# Mutations in a minibinder against a Corynebacterium DUF3263 protein

The target was a DUF3263 domain-containing protein from Corynebacterium, possibly just one domain of it.

Target sequence: MSQLSEHDKAILELEKKRFVQSGRKEEAIRSLGTTPVRYYQRLNELIDLPLAAEREPLLIARLRRLRERRS

Starting minibinder, 89 residues: PSLAMILYAIIVILTLAYIAIKDGSEELLDLIIEFIKYIIALRREYRENGEEMPDEALEDRVQTLIMVFLYKRKLRKKRKKKGGKKKNN

In silico complex, binder last:
Amino acid sequence: MSQLSEHDKAILELEKKRFVQSGRKEEAIRSLGTTPVRYYQRLNELIDLPLAAEREPLLIARLRRLRERRS
Amino acid sequence: PSLAMILYAIIVILTLAYIAIKDGSEELLDLIIEFIKYIIALRREYRENGEEMPDEALEDRVQTLIMVFLYKRKLRKKRKKKGGKKKNN
């Protein structure tokens, strides 16, 4: 019944990709129709969202580990 | 990645798959399948950039798989115990 939005899915898919240059990631973010600020705000929400963890458990677990290490 | 790191990853995958089969858990098996798909895709991305996936990248993903697998397995066992109590209450 509950589902992630298409925008949310696109964010998670983009986070799976490897970007060598940060400028290329910003281009990819803007191609989603959003800004880097809005993108990372939503990503932080998705990292803690149970539905996202259900759909992408390995990605979310890795992102949570990276966040923990940075704090 | 080095041969030793690849062998380690294979051994981990086989060990977790065996556990998931003994538990009869489709969820745990699906987790392992998704991990394999992800690693294949990630290694392809490294190759497309003229690079080789470093050992630490594979090791990090294997560690994440182990953590998530054990957590989901623990949660599954916890649900079985609570399910029994709820039926009596």

The target site comprised Lys16, the Lys17–Gln21 loop and Arg24, together with Glu56 and a helical stretch from Pro57 to Arg69. All structures and binding outcomes described here came from predictions of the interface, not from measurements. Each variant was built on the current lead and compared with it, beginning with the starting design, which could not be placed on the target with confidence.

## Binder helices 2 and 3

Phe35Gly/Arg61Lys ranked worse than the starting design. It removed an aromatic side chain from helix 2 and exchanged one positive residue for another in helix 3. Glycine tends to destabilize helices, but neither design had a reliable pose from which to trace the loss.

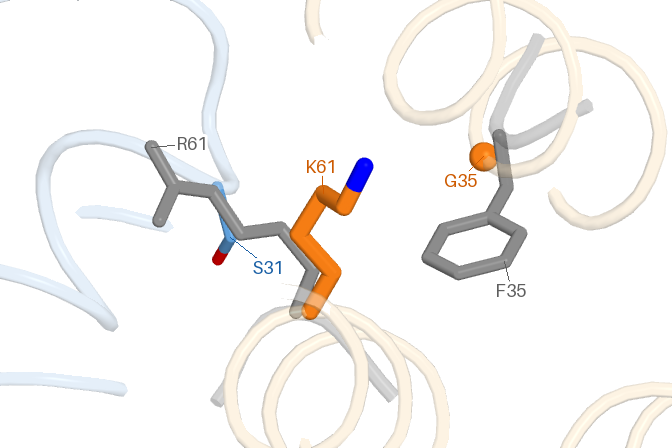
Phe35Gly/Arg61Lys near target Ser31, with the earlier binder overlaid on the new pose (old side chains gray, new ones orange, target residues blue). The close-ups each come from a single predicted structure, whose polar contacts are dashed; the description keeps to bonds found in a majority of the models.

Glu51Tyr/Arg61Gln was predicted to impair binding. Two charged residues, in the binder's loop and helix 3, became neutral. The placement remained uncertain, so contacts offered no explanation.

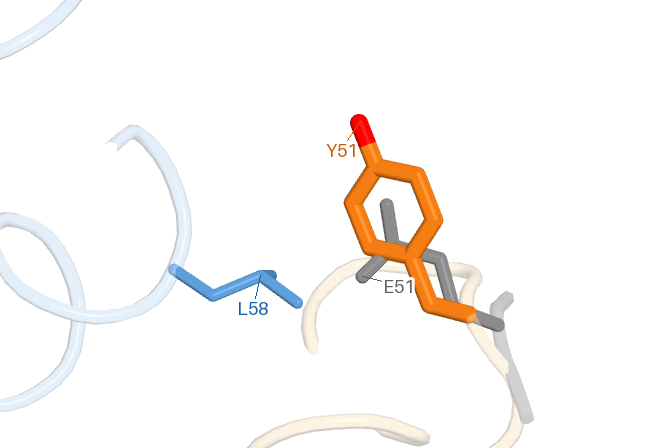
Glu51Tyr and target Leu58, with the earlier binder overlaid on the new pose.

With Phe35Ile/Tyr46Gln, predicted binding was reduced. Two aromatic residues of helix 2 were replaced, no dependable pose emerged, and the mutations' effects could not be separated.

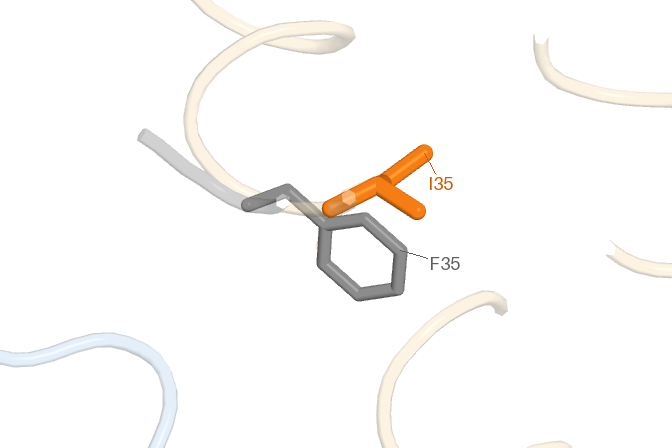
Phe35Ile, with the earlier binder overlaid on the new pose and no target residue near enough to draw.

## The target loop and the helical stretch

Tyr46Phe/Asn49Asp was predicted to bind better and became the current lead. The binder now had a credible pose: Phe46 rested against target Arg18, while Asp49 formed a salt bridge with that arginine and touched target Val20. An aromatic ring and a carboxylate both suit arginine, although neither mutation was tested alone.

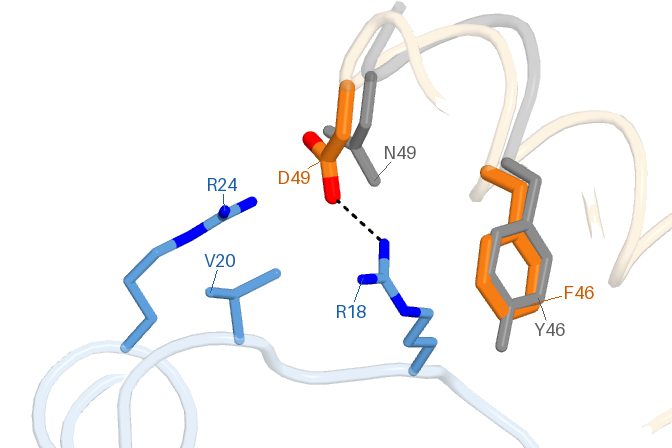
Tyr46Phe/Asn49Asp with target Arg18, Val20 and Arg24.

Glu45Asn/Asp49Gln left predicted binding essentially unchanged and was not retained. Asn45 preserved the hydrogen bond from Glu45 to the backbone of target Arg18, but leaned on Arg18 instead of target Lys17. Gln49 traded the salt bridge for hydrogen bonds to the backbone of target Arg18 and Val20. Gains and losses may have balanced.

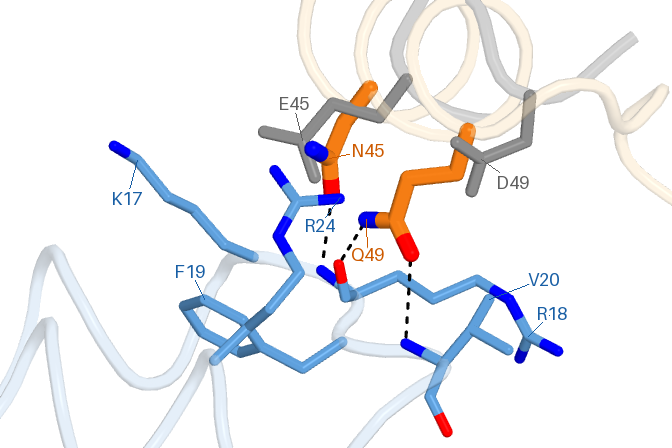
Glu45Asn/Asp49Gln with target Lys17, Arg18, Phe19, Val20 and Arg24.

Phe46Asn/Thr64Glu ranked worse, and its pose was unreliable. In the current lead, Phe46 lay against target Arg18, while Thr64 fitted against target Leu58 and Ala61 and hydrogen-bonded to target Arg65. A longer, charged glutamate may have suited that partly nonpolar spot poorly, but either mutation could have been responsible.

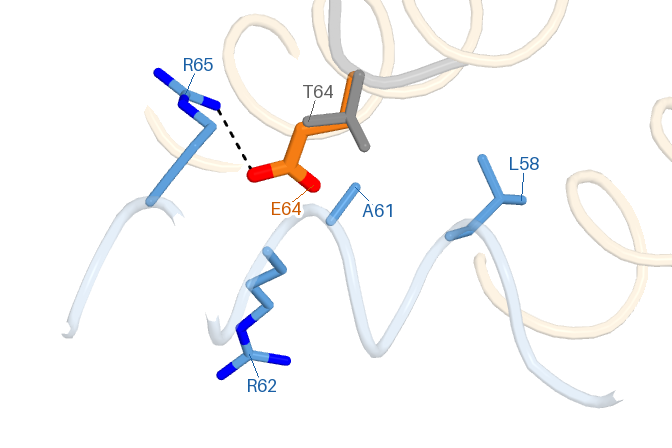
Thr64Glu with target Leu58, Ala61, Arg62 and Arg65.

## Helix 2 opposite target Lys16 and Leu58

Tyr38Gln was predicted to improve binding and was carried forward. The tyrosine had pressed against target Lys16, whereas the glutamine only grazed target Lys16, Glu56 and Leu58. Since no strong contact appeared, the benefit may have come from placing a slimmer, flexible polar group between the target's charged residues.

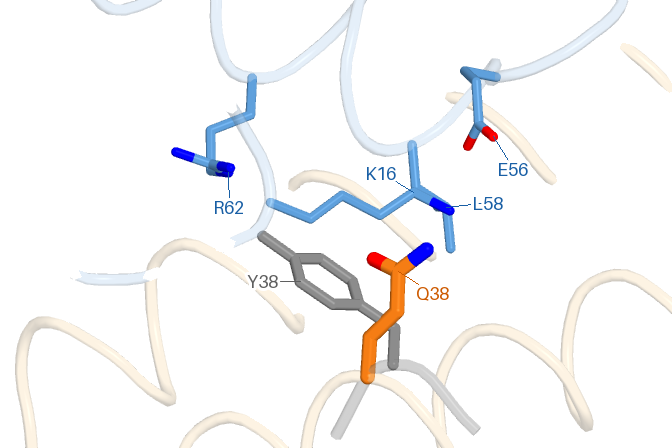
Tyr38Gln with target Lys16, Glu56, Leu58 and Arg62.

Leu31Tyr ranked far worse. Binder Leu31 had made a hydrophobic contact with target Leu58, and with tyrosine there the binder could no longer be placed reliably. The larger, hydroxyl-bearing ring probably fitted this aliphatic contact badly.

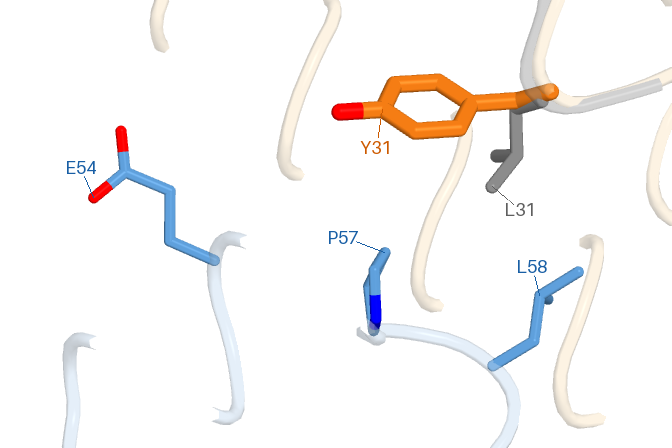
Leu31Tyr with target Glu54, Pro57 and Leu58.

For Phe35Met, predicted binding was reduced. Methionine still reached target Leu58, as phenylalanine had, but binder Leu65 lost its contact with that residue and binder Glu34 gained one. This suggested that the rigid ring supported the hydrophobic cluster better than a flexible chain did.

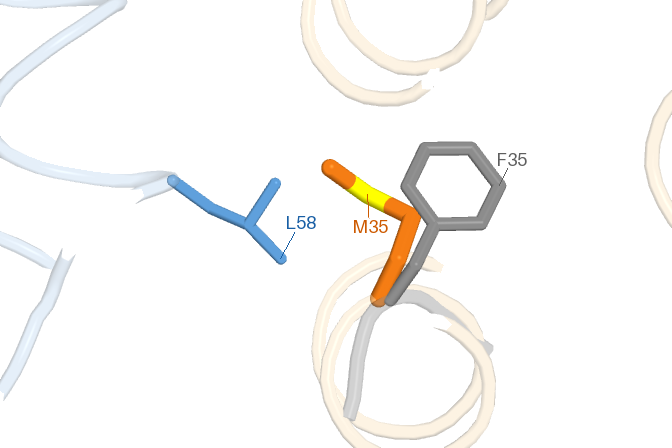
Phe35Met with target Leu58.

Phe35Lys/Phe46Tyr was predicted to bind far worse, and no trustworthy pose remained. It put a charge where Phe35 had covered target Leu58, and restored the hydroxyl on the ring that had faced target Arg18. Lysine in the hydrophobic cluster was a plausible cause, though the pair did not isolate it.

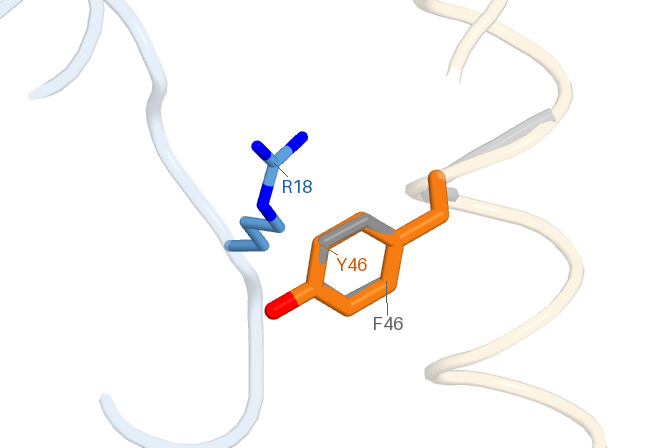
Phe46Tyr and target Arg18, with the variant overlaid on the earlier design's pose.

## Around target Arg18 and Leu58

Asp49Glu/Leu65Phe ranked far worse and left the placement uncertain. Asp49 had formed a salt bridge with target Arg18, and Leu65 had touched target Leu58. Both replacements kept the general chemistry but added size, so either could have disturbed a close fit.

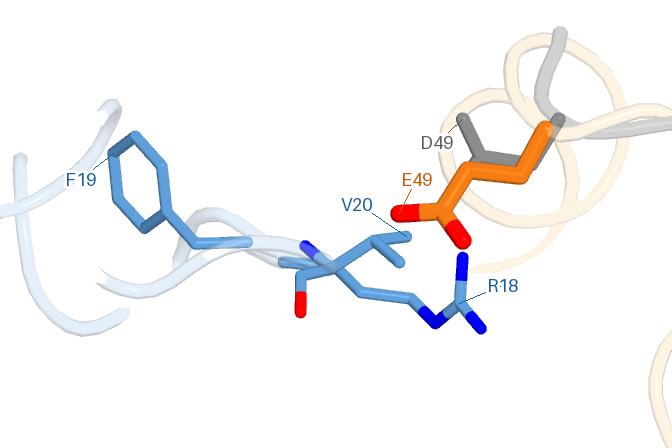
Asp49Glu and target Arg18, Phe19 and Val20, with the variant overlaid on the earlier design's pose.

Phe46Gln improved predicted binding and gave the next lead. Unlike the ring, which had rested on target Arg18, glutamine made no persistent target contact. Binder Glu45 lost its hydrogen bond to the Arg18 backbone, and binder Asp49 and Glu51 lost their salt bridges to Arg18. Instead, Asp49 paired with target Arg24, Glu51 met target Val20, and binder Leu42 met target Lys17. The gain may have reflected this reseating along the loop, although the contacts did not clearly explain it.

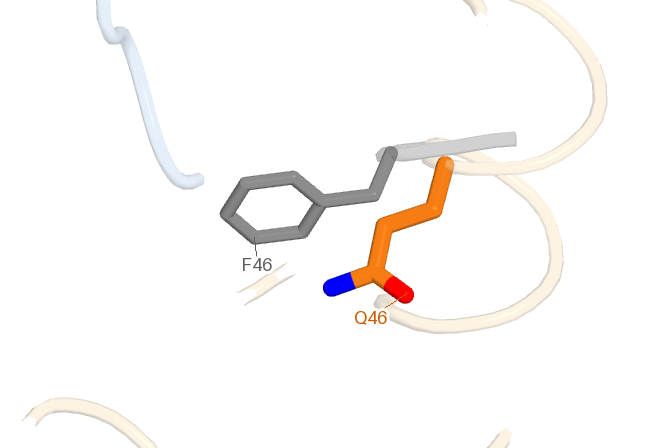
Phe46Gln, with the earlier binder overlaid on the new pose and no target residue near enough to draw.

Leu31Ala was predicted to impair binding severely. With the side chain that had met target Leu58 cut to a methyl group, the pose became unreliable. Taken with the tyrosine result, this suggested that binder position 31 needed a hydrophobic residue of about leucine's size.

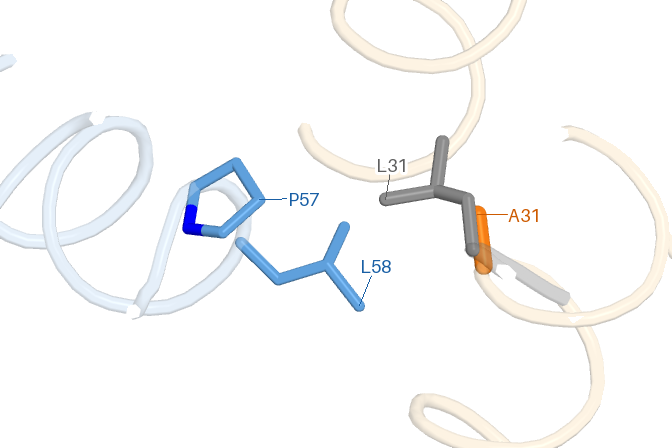
Leu31Ala with target Pro57 and Leu58.

Pro54Tyr ranked far worse. The proline, in the binder's loop, had lain against target Arg18. Tyrosine found no lasting partner on the target, and binder Leu42 lost contact with target Lys17. Proline's compact, constrained ring may have both supported the arginine and shaped the loop.

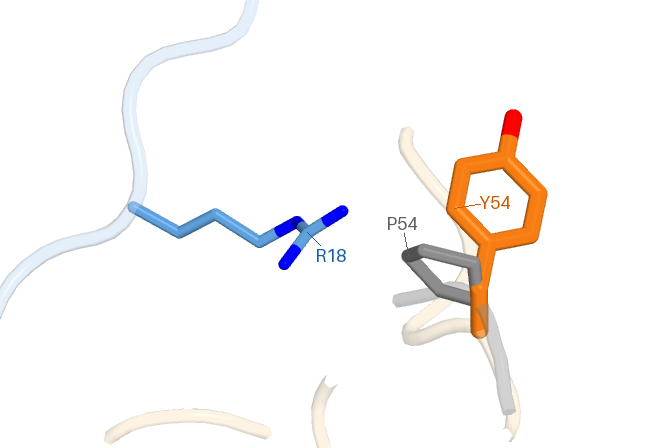
Pro54Tyr with target Arg18.

Glu45Asn/Asp49Gln, applied this time to a lead carrying Gln38 and Gln46, was predicted to bind better and was retained. Asn45 kept the contact Glu45 had made with target Lys17 and added a hydrogen bond to the backbone of target Arg18. Gln49 gave up the salt bridge to target Arg24 and bonded to the backbone of target Arg18 and Val20. Binder Gln46 now hydrogen-bonded to both the backbone and side chain of Arg18, which binder Leu42 also reached.

Amides can donate as well as accept hydrogen bonds, which suits an exposed loop backbone. The same pair had been neutral earlier, so its value apparently depended on its neighbors, perhaps Gln46.

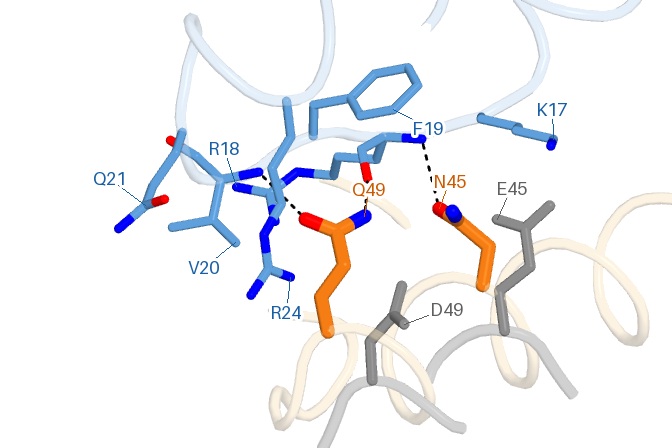
Glu45Asn/Asp49Gln with target Lys17, Arg18, Phe19, Val20, Gln21 and Arg24.

## The middle of helix 2

With Gln38Tyr, predicted binding was greatly reduced. Both side chains contacted target Lys16. Elsewhere, binder Gln49 gained packing against target Val20, while binder Met67 parted from target Ala61. The ring may have shifted helix 3 slightly off the target, and the result agreed with the earlier preference for glutamine here.

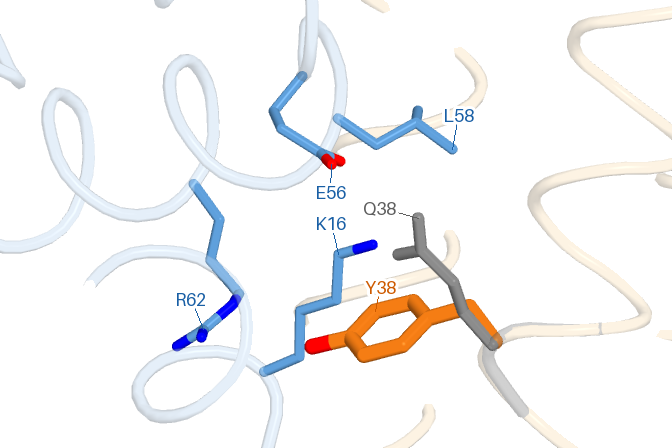
Gln38Tyr with target Lys16, Glu56, Leu58 and Arg62.

Leu42Ile was predicted to bind far worse. Leucine had nestled against target Lys17 and Arg18, whereas isoleucine only brushed target Lys16 and Arg18. The two are equal in size, but isoleucine branches nearer the backbone and probably could not present the same surface to those long side chains.

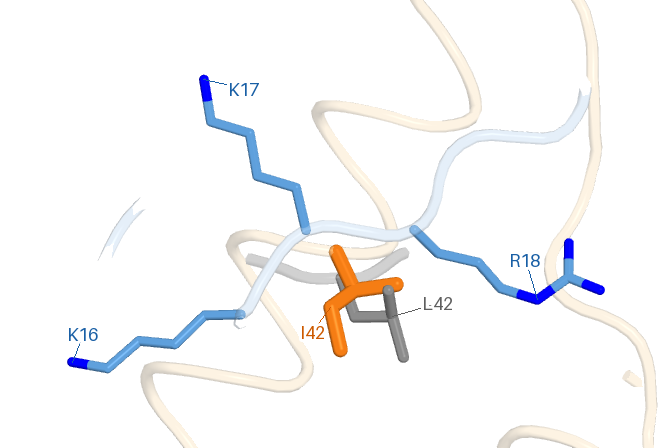
Leu42Ile with target Lys16, Lys17 and Arg18.

## The interface as a whole

The best design was the lead obtained from the second Glu45Asn/Asp49Gln variant. Relative to the start, it carried Tyr38Gln/Glu45Asn/Tyr46Gln/Asn49Gln, ranked far better and had a confidently predicted interface.

Final sequence: PSLAMILYAIIVILTLAYIAIKDGSEELLDLIIEFIKQIIALRRNQREQGEEMPDEALEDRVQTLIMVFLYKRKLRKKRKKKGGKKKNN

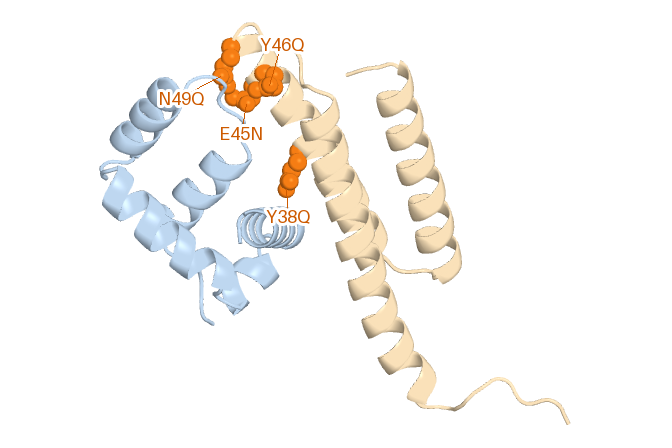
The final complex, with the target pale blue, the binder pale orange and side chains that differ from the start as orange spheres.

The predictions favored a hydrophobic cluster around target Leu58, formed by binder Leu31, Phe35, Thr64, Leu65 and Val68. Leucine was preferred at position 31 over both a larger and a smaller residue, and every variant replacing Phe35 ranked lower. Binder helix 3 extended this surface, with Met67 on target Ala61, Gln63 and Thr64 hydrogen-bonded to target Arg65, and Asp60 forming salt bridges to target Arg65 and Arg69. These helix 3 residues were never mutated singly, so their roles rested mainly on the model.

Along the target's Lys16–Val20 segment, the predictions favored glutamine at binder position 38, leucine at 42 and proline at 54, with neutral amides at 45, 46 and 49 to bond to the loop backbone. Although the site was rich in positive charge, that amide set outranked the version with acids at 45 and 49. The modelled results argued against tyrosine at binder positions 31, 38 and 54, against trimming Leu31 or loosening the cluster around target Leu58, and against treating isoleucine as interchangeable with Leu42.